What a nanobody needs to bind a RelE/StbE family toxin

The site's only tryptophan sat on a strand beside helices that mixed hydrophobic side chains with glutamates. The target was a type II toxin-antitoxin mRNA interferase of the RelE/StbE family, from Acidobacteriota, and the binder was a nanobody. Every complex was modelled, so structures and outcomes alike are predictions rather than measurements.

Target: MIVRWTPTGLRDLECLHAYVAEDNAEAAAINVERILAAIEELRRHPEMGRRGRVSGTRELVVSPYIIAYLVKGTALQILGIIHGARRWPELF

Starting nanobody: DVQLQASGGGSVQAGGSLRLSCVASQNIDDIIVMGWYRQVPGSQRERVALILFSSKSKAGSVEGRFTISRDNAKNSIYLQMNNLKPEDSAVYYCRAYYEYDYWGQGTQVTVSS

In silico complex, binder last:
């Protein structure tokens, strides 16, 4: 299974890194690594996340972030990486 | 598939500098995250530096001594290593995250007292 990133998912990864990196570059790098490691596990086990709030999506918690994704054919599509304290999008 | 070729390792005295190179087999414009990791025998690989898709999101150098950079025209990333210490001795691996998690074969860095 291959990983595909939406433009929103890419932007979310960059933003979560940049936000933390203002104060702590090491912590920012750790968060990126945790997200990538979780996505690698999803690539191998795409059903491990819970059913998502948006119909047809799934969610995997990597605290404090939540990875929104779906499976489309042979691709795992990363829809967003959303801080758990933020409002959830109504549509992806 | 992305293939990664790391080079530039070698032996150097403490306080010296080295520049590592990693050439990717395809255009790196689309690669989400690239980085350098290091490993001594018997230990886990340790992150040295990351660089995200946008140049704004460069991550970390070891105590300000190491700097990651990328040159998309050459499909390459680099690690400039300054003020090397014996504890920096390791095999250095480059990594590219795209549709899969790809790793290079590594290049040995040896820093003598």
């Amino acid at each position: 299974m291959i990983v595909r990133w939406t433009p929103t998912g890419l932007r979310d990864l960059e933003c979560l890194h940049a936000y933390v990196a203002e104060d702590n570059a090491e912590a920012a790098a750790i968060n990126v690594e945790r997200i990538l490691a979780a996505i690698e596990e999803l690539r191998r086990h795409p059903e491990m996340g819970r059913r998502g709030r948006v119909s047809g999506t799934r969610e995997l918690v990597v605290s404090p972030y939540i990875i929104a994704y779906l499976v489309k054919g042979t691709a795992l599509q990363i829809l967003g990486i959303i801080h758990g304290a933020r409002r959830w999008p109504e549509l992806f | 598939d992305v293939q990664l070729q790391a080079s530039g390792g070698g032996s150097v005295q403490a306080g010296g500098s080295l520049r590592l190179s990693c050439v990717a087999s395809q255009n790196i414009d689309d690669i989400i995250v690239m980085g350098w990791y290091r490993q001594v025998p018997g230990s886990q690989r340790e992150r040295v530096a990351l660089i995200l898709f946008s140049s704004k999101s460069k991550a970390g150098s070891v105590e300000g001594r190491f700097t990651i950079s990328r040159d998309n025209a050459k499909n390459s990333i680099y690690l400039q290593m300054n003020n090397l210490k014996p504890e920096d001795s390791a095999v250095y691996y480059c990594r590219a995250y795209y549709e899969y998690d790809y790793w290079g074969q590594g290049t040995q860095v040896t820093v003598s007292s």

Numbering is sequential along each chain, not by an antibody scheme. Substituted residues are always the binder's, and the residues they contact are the target's. Each candidate was built on the incumbent, the best design so far.

1. Tyrosine went in place of Phe53 (CDR2), and glutamate in place of Tyr97 and Tyr100 (CDR3). Phe53 had grazed Glu14, Tyr97 had rested on Trp5 and Leu36, and Tyr100 on Ile2 and Arg43. The candidate was predicted to perform worse than the incumbent. Tyr53 gained Leu10, but Glu97 lost Trp5, and binder Asp101 neared the like-charged Glu40. Adding acid to this partly hydrophobic, partly acidic patch probably hurt.

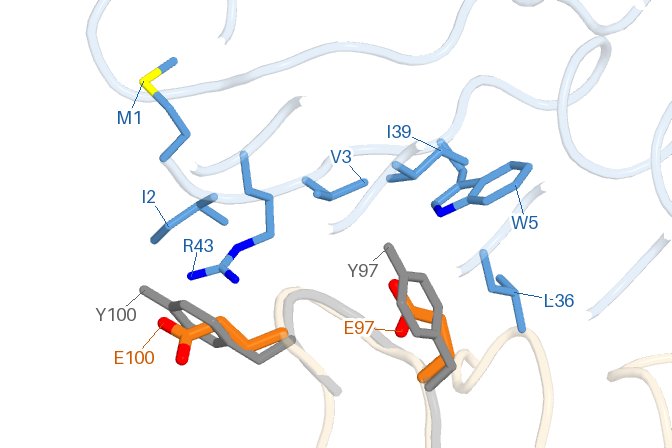
Glutamates at 97 and 100 near target Trp5, Leu36 and Arg43, with old side chains gray, new ones orange and target residues blue. Dashes in these pictures mark polar contacts in a single prediction; the discussion ignores those that don't recur across predictions.

2. Phenylalanine replaced Ile32 (CDR1), which lay against Trp5 and Leu10, and leucine replaced Glu99, whose backbone bonded to Val3. Modelled engagement waned. The pose shifted, putting Phe32 on Leu13, Glu14 and His17 and pairing Leu99's backbone with Trp5. The ring may have been too large for the original niche.

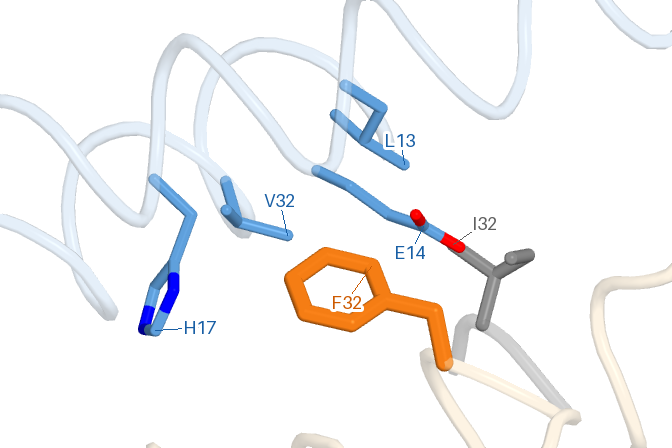
Phenylalanine at 32 near target Leu13, Glu14 and His17, with the old binder laid onto the new pose.

3. Lysine replaced Leu50, which sat on Ala29 and Val32, and valine replaced Ser54, at the edge of Glu14. The target was expected to find this a looser partner. No reliable pose emerged, so burying a charge on that nonpolar patch is only a plausible cause.

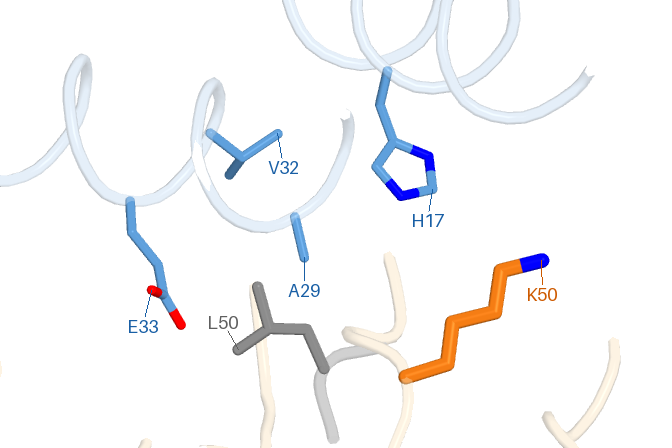
Lysine at 50 with target Ala29, Val32 and Glu33.

4. Leucine went in place of Ile28, which had no lasting target contact. This appeared to have no effect on predicted binding. Leu28 also stayed clear, and elsewhere the binder traded a hydrogen bond to Val3 for one to Glu14. The incumbent stayed.

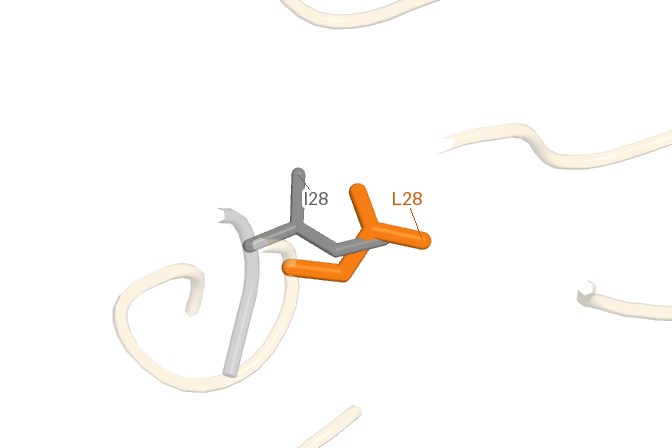
Leucine at 28, with no target residue close enough to draw.

5. Aspartate replaced Leu52, which nestled against Leu13, Glu14 and His17, and arginine replaced Asp101, which skimmed Glu40. The modelled candidate was seemingly a far weaker binder. It had no dependable pose. A carboxylate between a leucine and a glutamate is the likelier culprit, though neither substitution was tested alone.

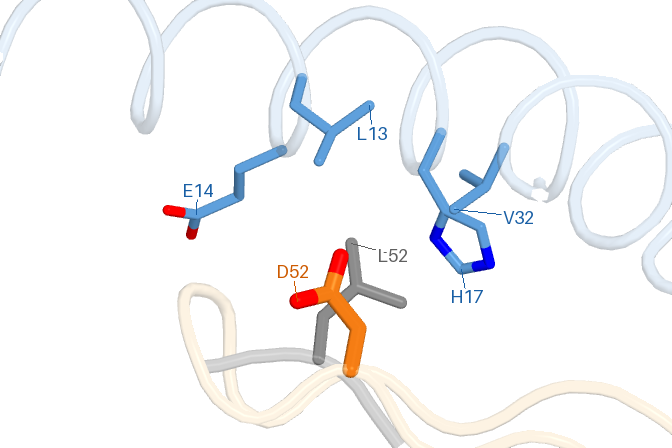
Aspartate at 52 with target Leu13, Glu14 and His17.

6. Arginine went in place of Phe53, which only brushed Glu14. The candidate was predicted to outperform the incumbent and succeeded it. Arg53 made a backbone hydrogen bond to Glu14. Since that needs no particular side chain, shedding the ring may have mattered more than adding charge.

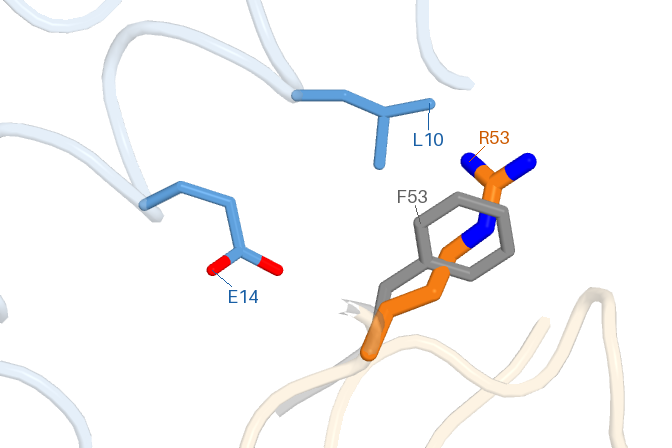
Arginine at 53 with target Leu10 and Glu14.

7. Serine replaced Glu99, backbone-bonded to Val3, and glutamate replaced Tyr100, which leaned on Arg43. Computed engagement intensified, and both were kept. Ser99 lay against Val3, while Glu100 found no stable partner. Binder Arg53 exchanged its backbone bond to Glu14 for a salt bridge, and Tyr97 hydrogen-bonded to Trp5, so the benefit may have been indirect.

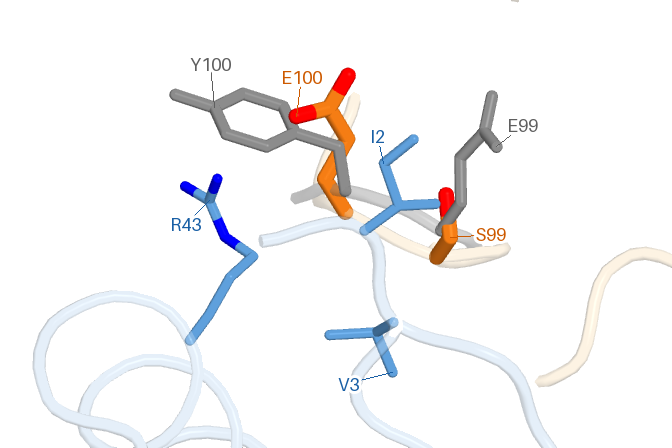
Serine at 99 and glutamate at 100 with target Ile2, Val3 and Arg43.

8. Phenylalanine replaced Leu50, on Ala29 and Val32, and glycine replaced Arg95, which just reached Glu33 and Leu36. The target was predicted to find this a much looser partner. The model settled on no convincing pose. The ring may have crowded the helix, or glycine may have destabilized the base of CDR3.

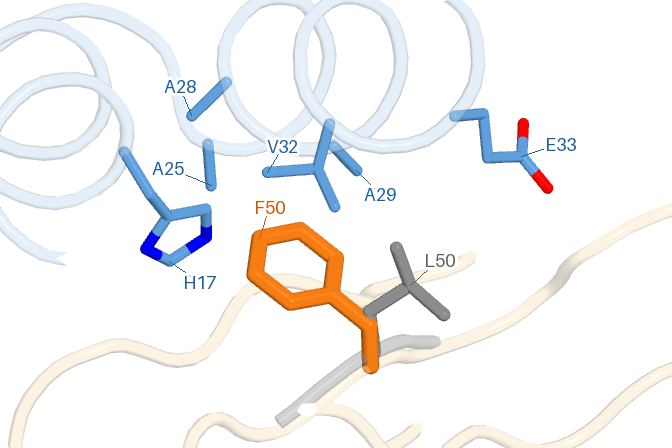
Phenylalanine at 50 near target Ala29 and Val32, with the candidate laid onto the earlier pose.

9. Valine replaced Leu52, which touched Leu13, Glu14, His17 and Val32, and lysine replaced Tyr98, at the fringe of Trp5. The pair appeared to improve predicted binding and was carried forward. Both positions kept their contacts, which therefore explain little. The smaller valine perhaps let CDR2 settle, as binder Arg53 now lay along Leu10 and Glu14.

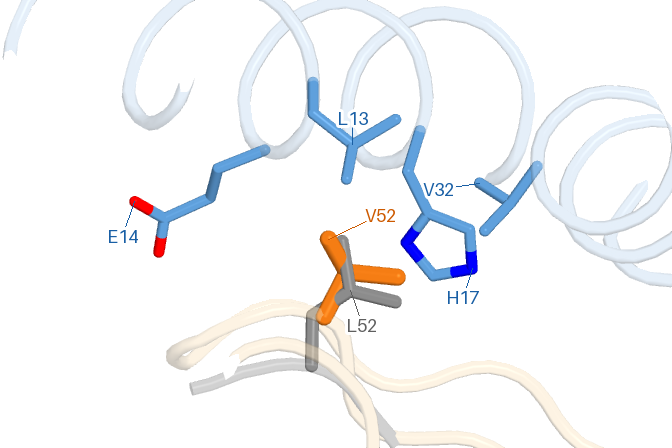
Valine at 52 with target Leu13, Glu14, His17 and Val32.

10. Tyrosine replaced Arg53, which lay on Leu10 and salt-bridged Glu14, and threonine replaced Lys56, loosely near His17 and Ala21. In the model this was seemingly a weaker binder. Tyr53 kept the packing without the salt bridge, and Thr56 stayed peripheral. The ring, or losing two positive charges near an acidic surface, could have been responsible.

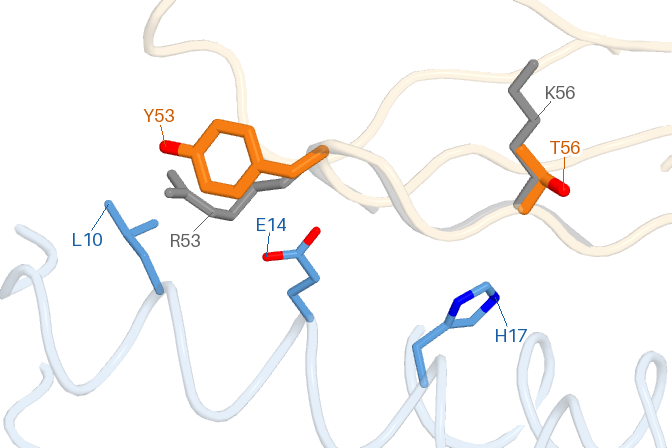
Tyrosine at 53 and threonine at 56 with target Leu10, Glu14 and His17.

11. Glutamine replaced Arg53, phenylalanine replaced Ser54 and valine replaced Tyr97. The first two had bonded to Glu14, and the tyrosine had covered Trp5 and Leu36. The candidate was predicted to perform far worse than the incumbent. Both side-chain bonds to Glu14 vanished, and Val97 reached only Leu36. Weakening two patches at once probably explained the drop.

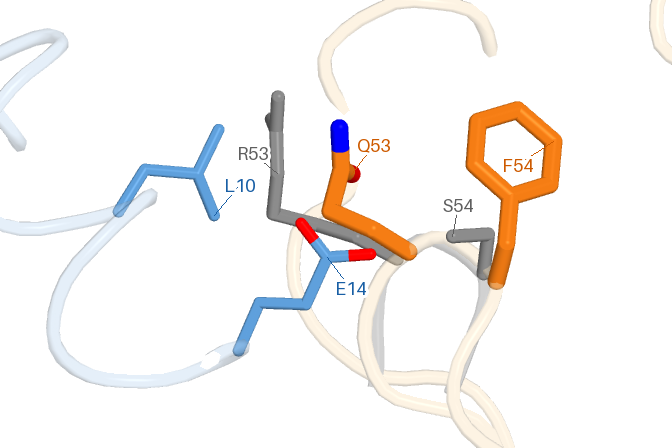
Glutamine at 53 and phenylalanine at 54 with target Leu10 and Glu14.

12. Threonine replaced Ser57, which bonded to His17 and touched Ala25; tyrosine replaced Lys58, marginally near Ala25; and tryptophan replaced Tyr97, on Trp5 and Leu36. Predicted engagement strengthened, and all three joined the incumbent. Trp97 spanned Val3, Leu36, Ile39 and Glu40, hydrogen-bonding to the last. Thr57 added packing on His17, Tyr58 stayed marginal, and binder Glu100 paired with Arg43. An indole suits a hydrophobic hollow with an acidic rim, though its share was not isolated here.

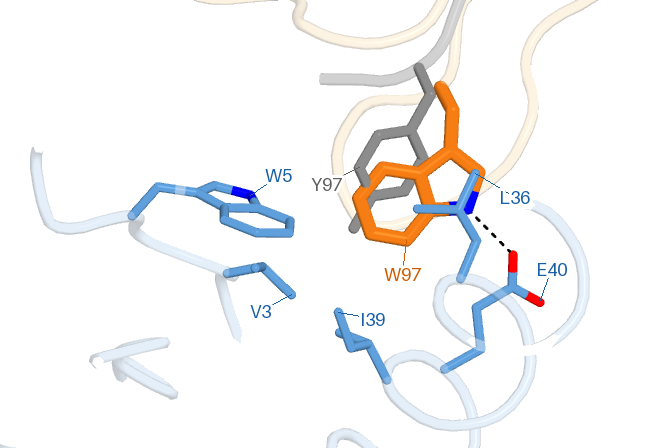
Tryptophan at 97 with target Val3, Trp5, Leu36, Ile39 and Glu40.

13. Isoleucine replaced both Val33, on Val32 and Leu36, and Arg53, on Leu10 and Glu14, while glutamine replaced Thr57, on His17 and Ala25. The target was expected to find this an essentially unchanged partner, so the incumbent stayed. Gln57 added a bond to Ala25's backbone, perhaps offsetting lost contacts with Val32 and lost bonds to Glu14 and Glu33.

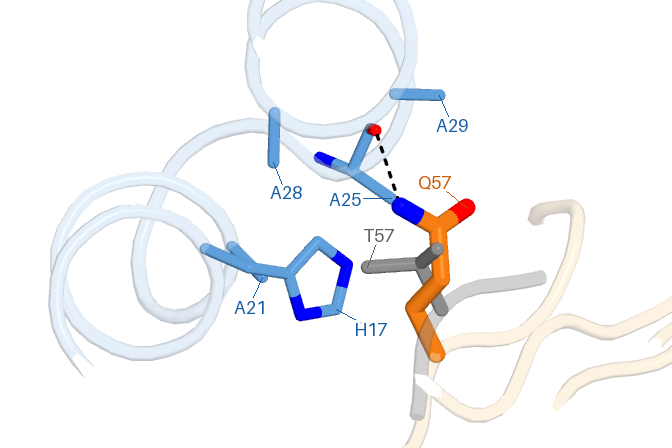
Glutamine at 57 with target His17, Ala21 and Ala25.

14. Alanine alone went in place of Arg53, the partner of Leu10 and Glu14. It appeared to leave predicted binding about the same and was not kept. Ala53 touched only Glu14, suggesting that the salt bridge had contributed little.

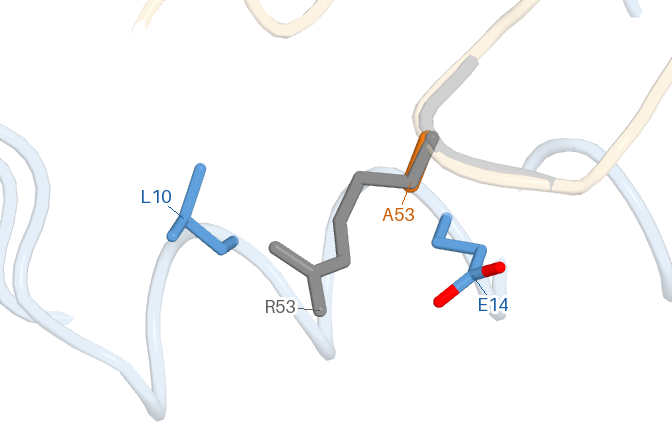
Alanine at 53 with target Leu10 and Glu14.

15. Valine replaced Ile32, on Trp5 and Leu10, and lysine replaced Arg53, on Leu10 and Glu14. The modelled candidate was seemingly no different as a binder, and the incumbent held. These conservative substitutions preserved their contacts, salt bridge included, which likely explained the tie.

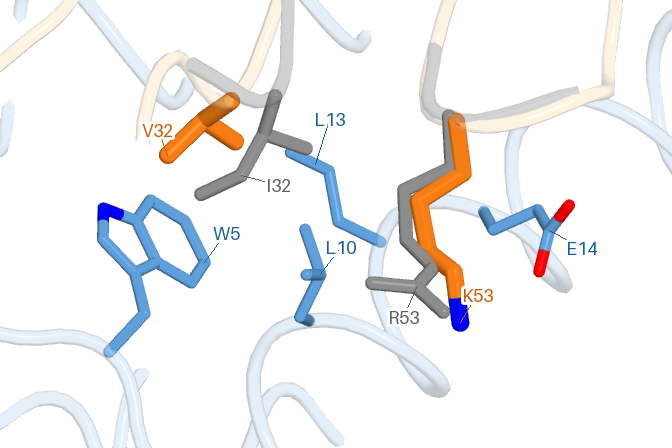
Valine at 32 and lysine at 53 with target Trp5, Leu10 and Glu14.

16. Methionine alone went in place of Trp97, which spanned Val3, Leu36, Ile39 and Glu40. The candidate was predicted to fall far short of the incumbent. The pose moved, leaving Met97 on Trp5, Leu13 and Leu36 with no bond to Glu40. Hydrophobicity alone apparently could not replace the indole's breadth and hydrogen-bond donor.

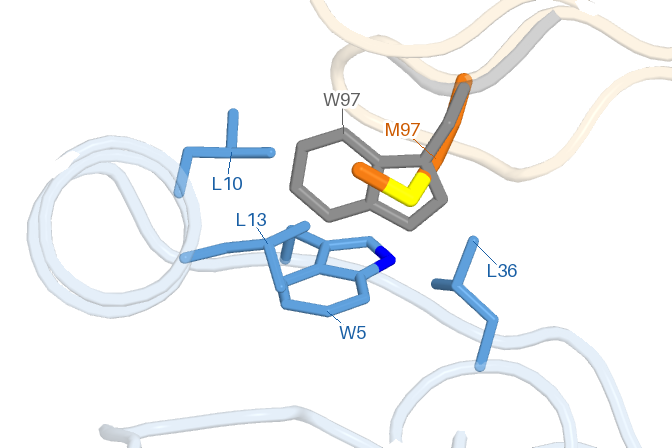
Methionine at 97 near target Trp5, Leu13 and Leu36, with the old binder laid onto the new pose.

17. Phenylalanine replaced Arg53, on Leu10 and Glu14, and glycine replaced Ser55, which hydrogen-bonded to His17 and Ala18's backbone. Modelled engagement waned sharply. Phe53 spread onto Leu13 and His17, Gly55 lost contact, and binder Arg47 and Leu50 left Ala29. The intruding ring, the missing serine bonds or both may have unseated CDR2.

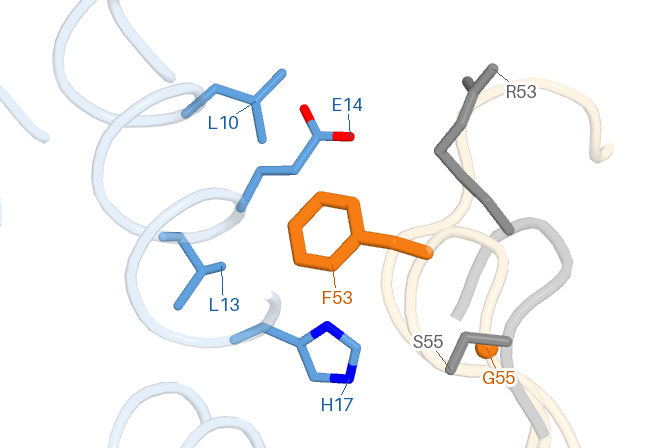
Phenylalanine at 53 and glycine at 55 near target Leu10, Glu14 and His17, with the old binder laid onto the new pose.

Candidate 12 finished best, with a confidently modelled interface and far better predicted binding than the start. It carried Val52, Arg53, Thr57, Tyr58, Trp97, Lys98, Ser99 and Glu100.

Final nanobody: DVQLQASGGGSVQAGGSLRLSCVASQNIDDIIVMGWYRQVPGSQRERVALIVRSSKTYAGSVEGRFTISRDNAKNSIYLQMNNLKPEDSAVYYCRAWKSEDYWGQGTQVTVSS

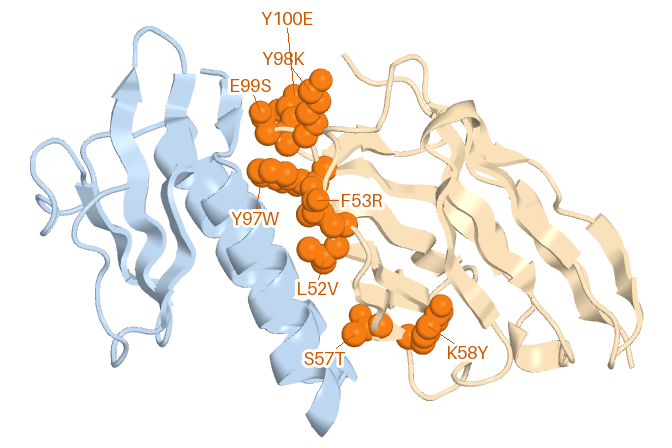
The final complex, with the target pale blue, the binder pale orange and side chains that differ from the start as orange spheres.

The predictions favored tryptophan at binder position 97, covering target Val3, Leu36 and Ile39 and bonding to Glu40. They favored modest aliphatic side chains at binder positions 32, 33, 50 and 52, over the target's hydrophobic strip from Trp5 to Leu36. Small hydroxyl residues at 54, 55 and 57 suited target Glu14 and His17, although glutamine at 57 was tolerated. In the final model, binder Tyr37, Arg47 and Arg95 met target Glu33, Arg47 also met Glu26, and Glu100 met Arg43.

Binder position 53 accepted arginine, lysine, isoleucine or alanine, but every candidate that put an aromatic there lost ground. The models also argued against shrinking 97 and, less firmly because those substitutions came in combinations, against rings at 32, 50 or 54, charges at 50 or 52, and glycine at 55 or 95.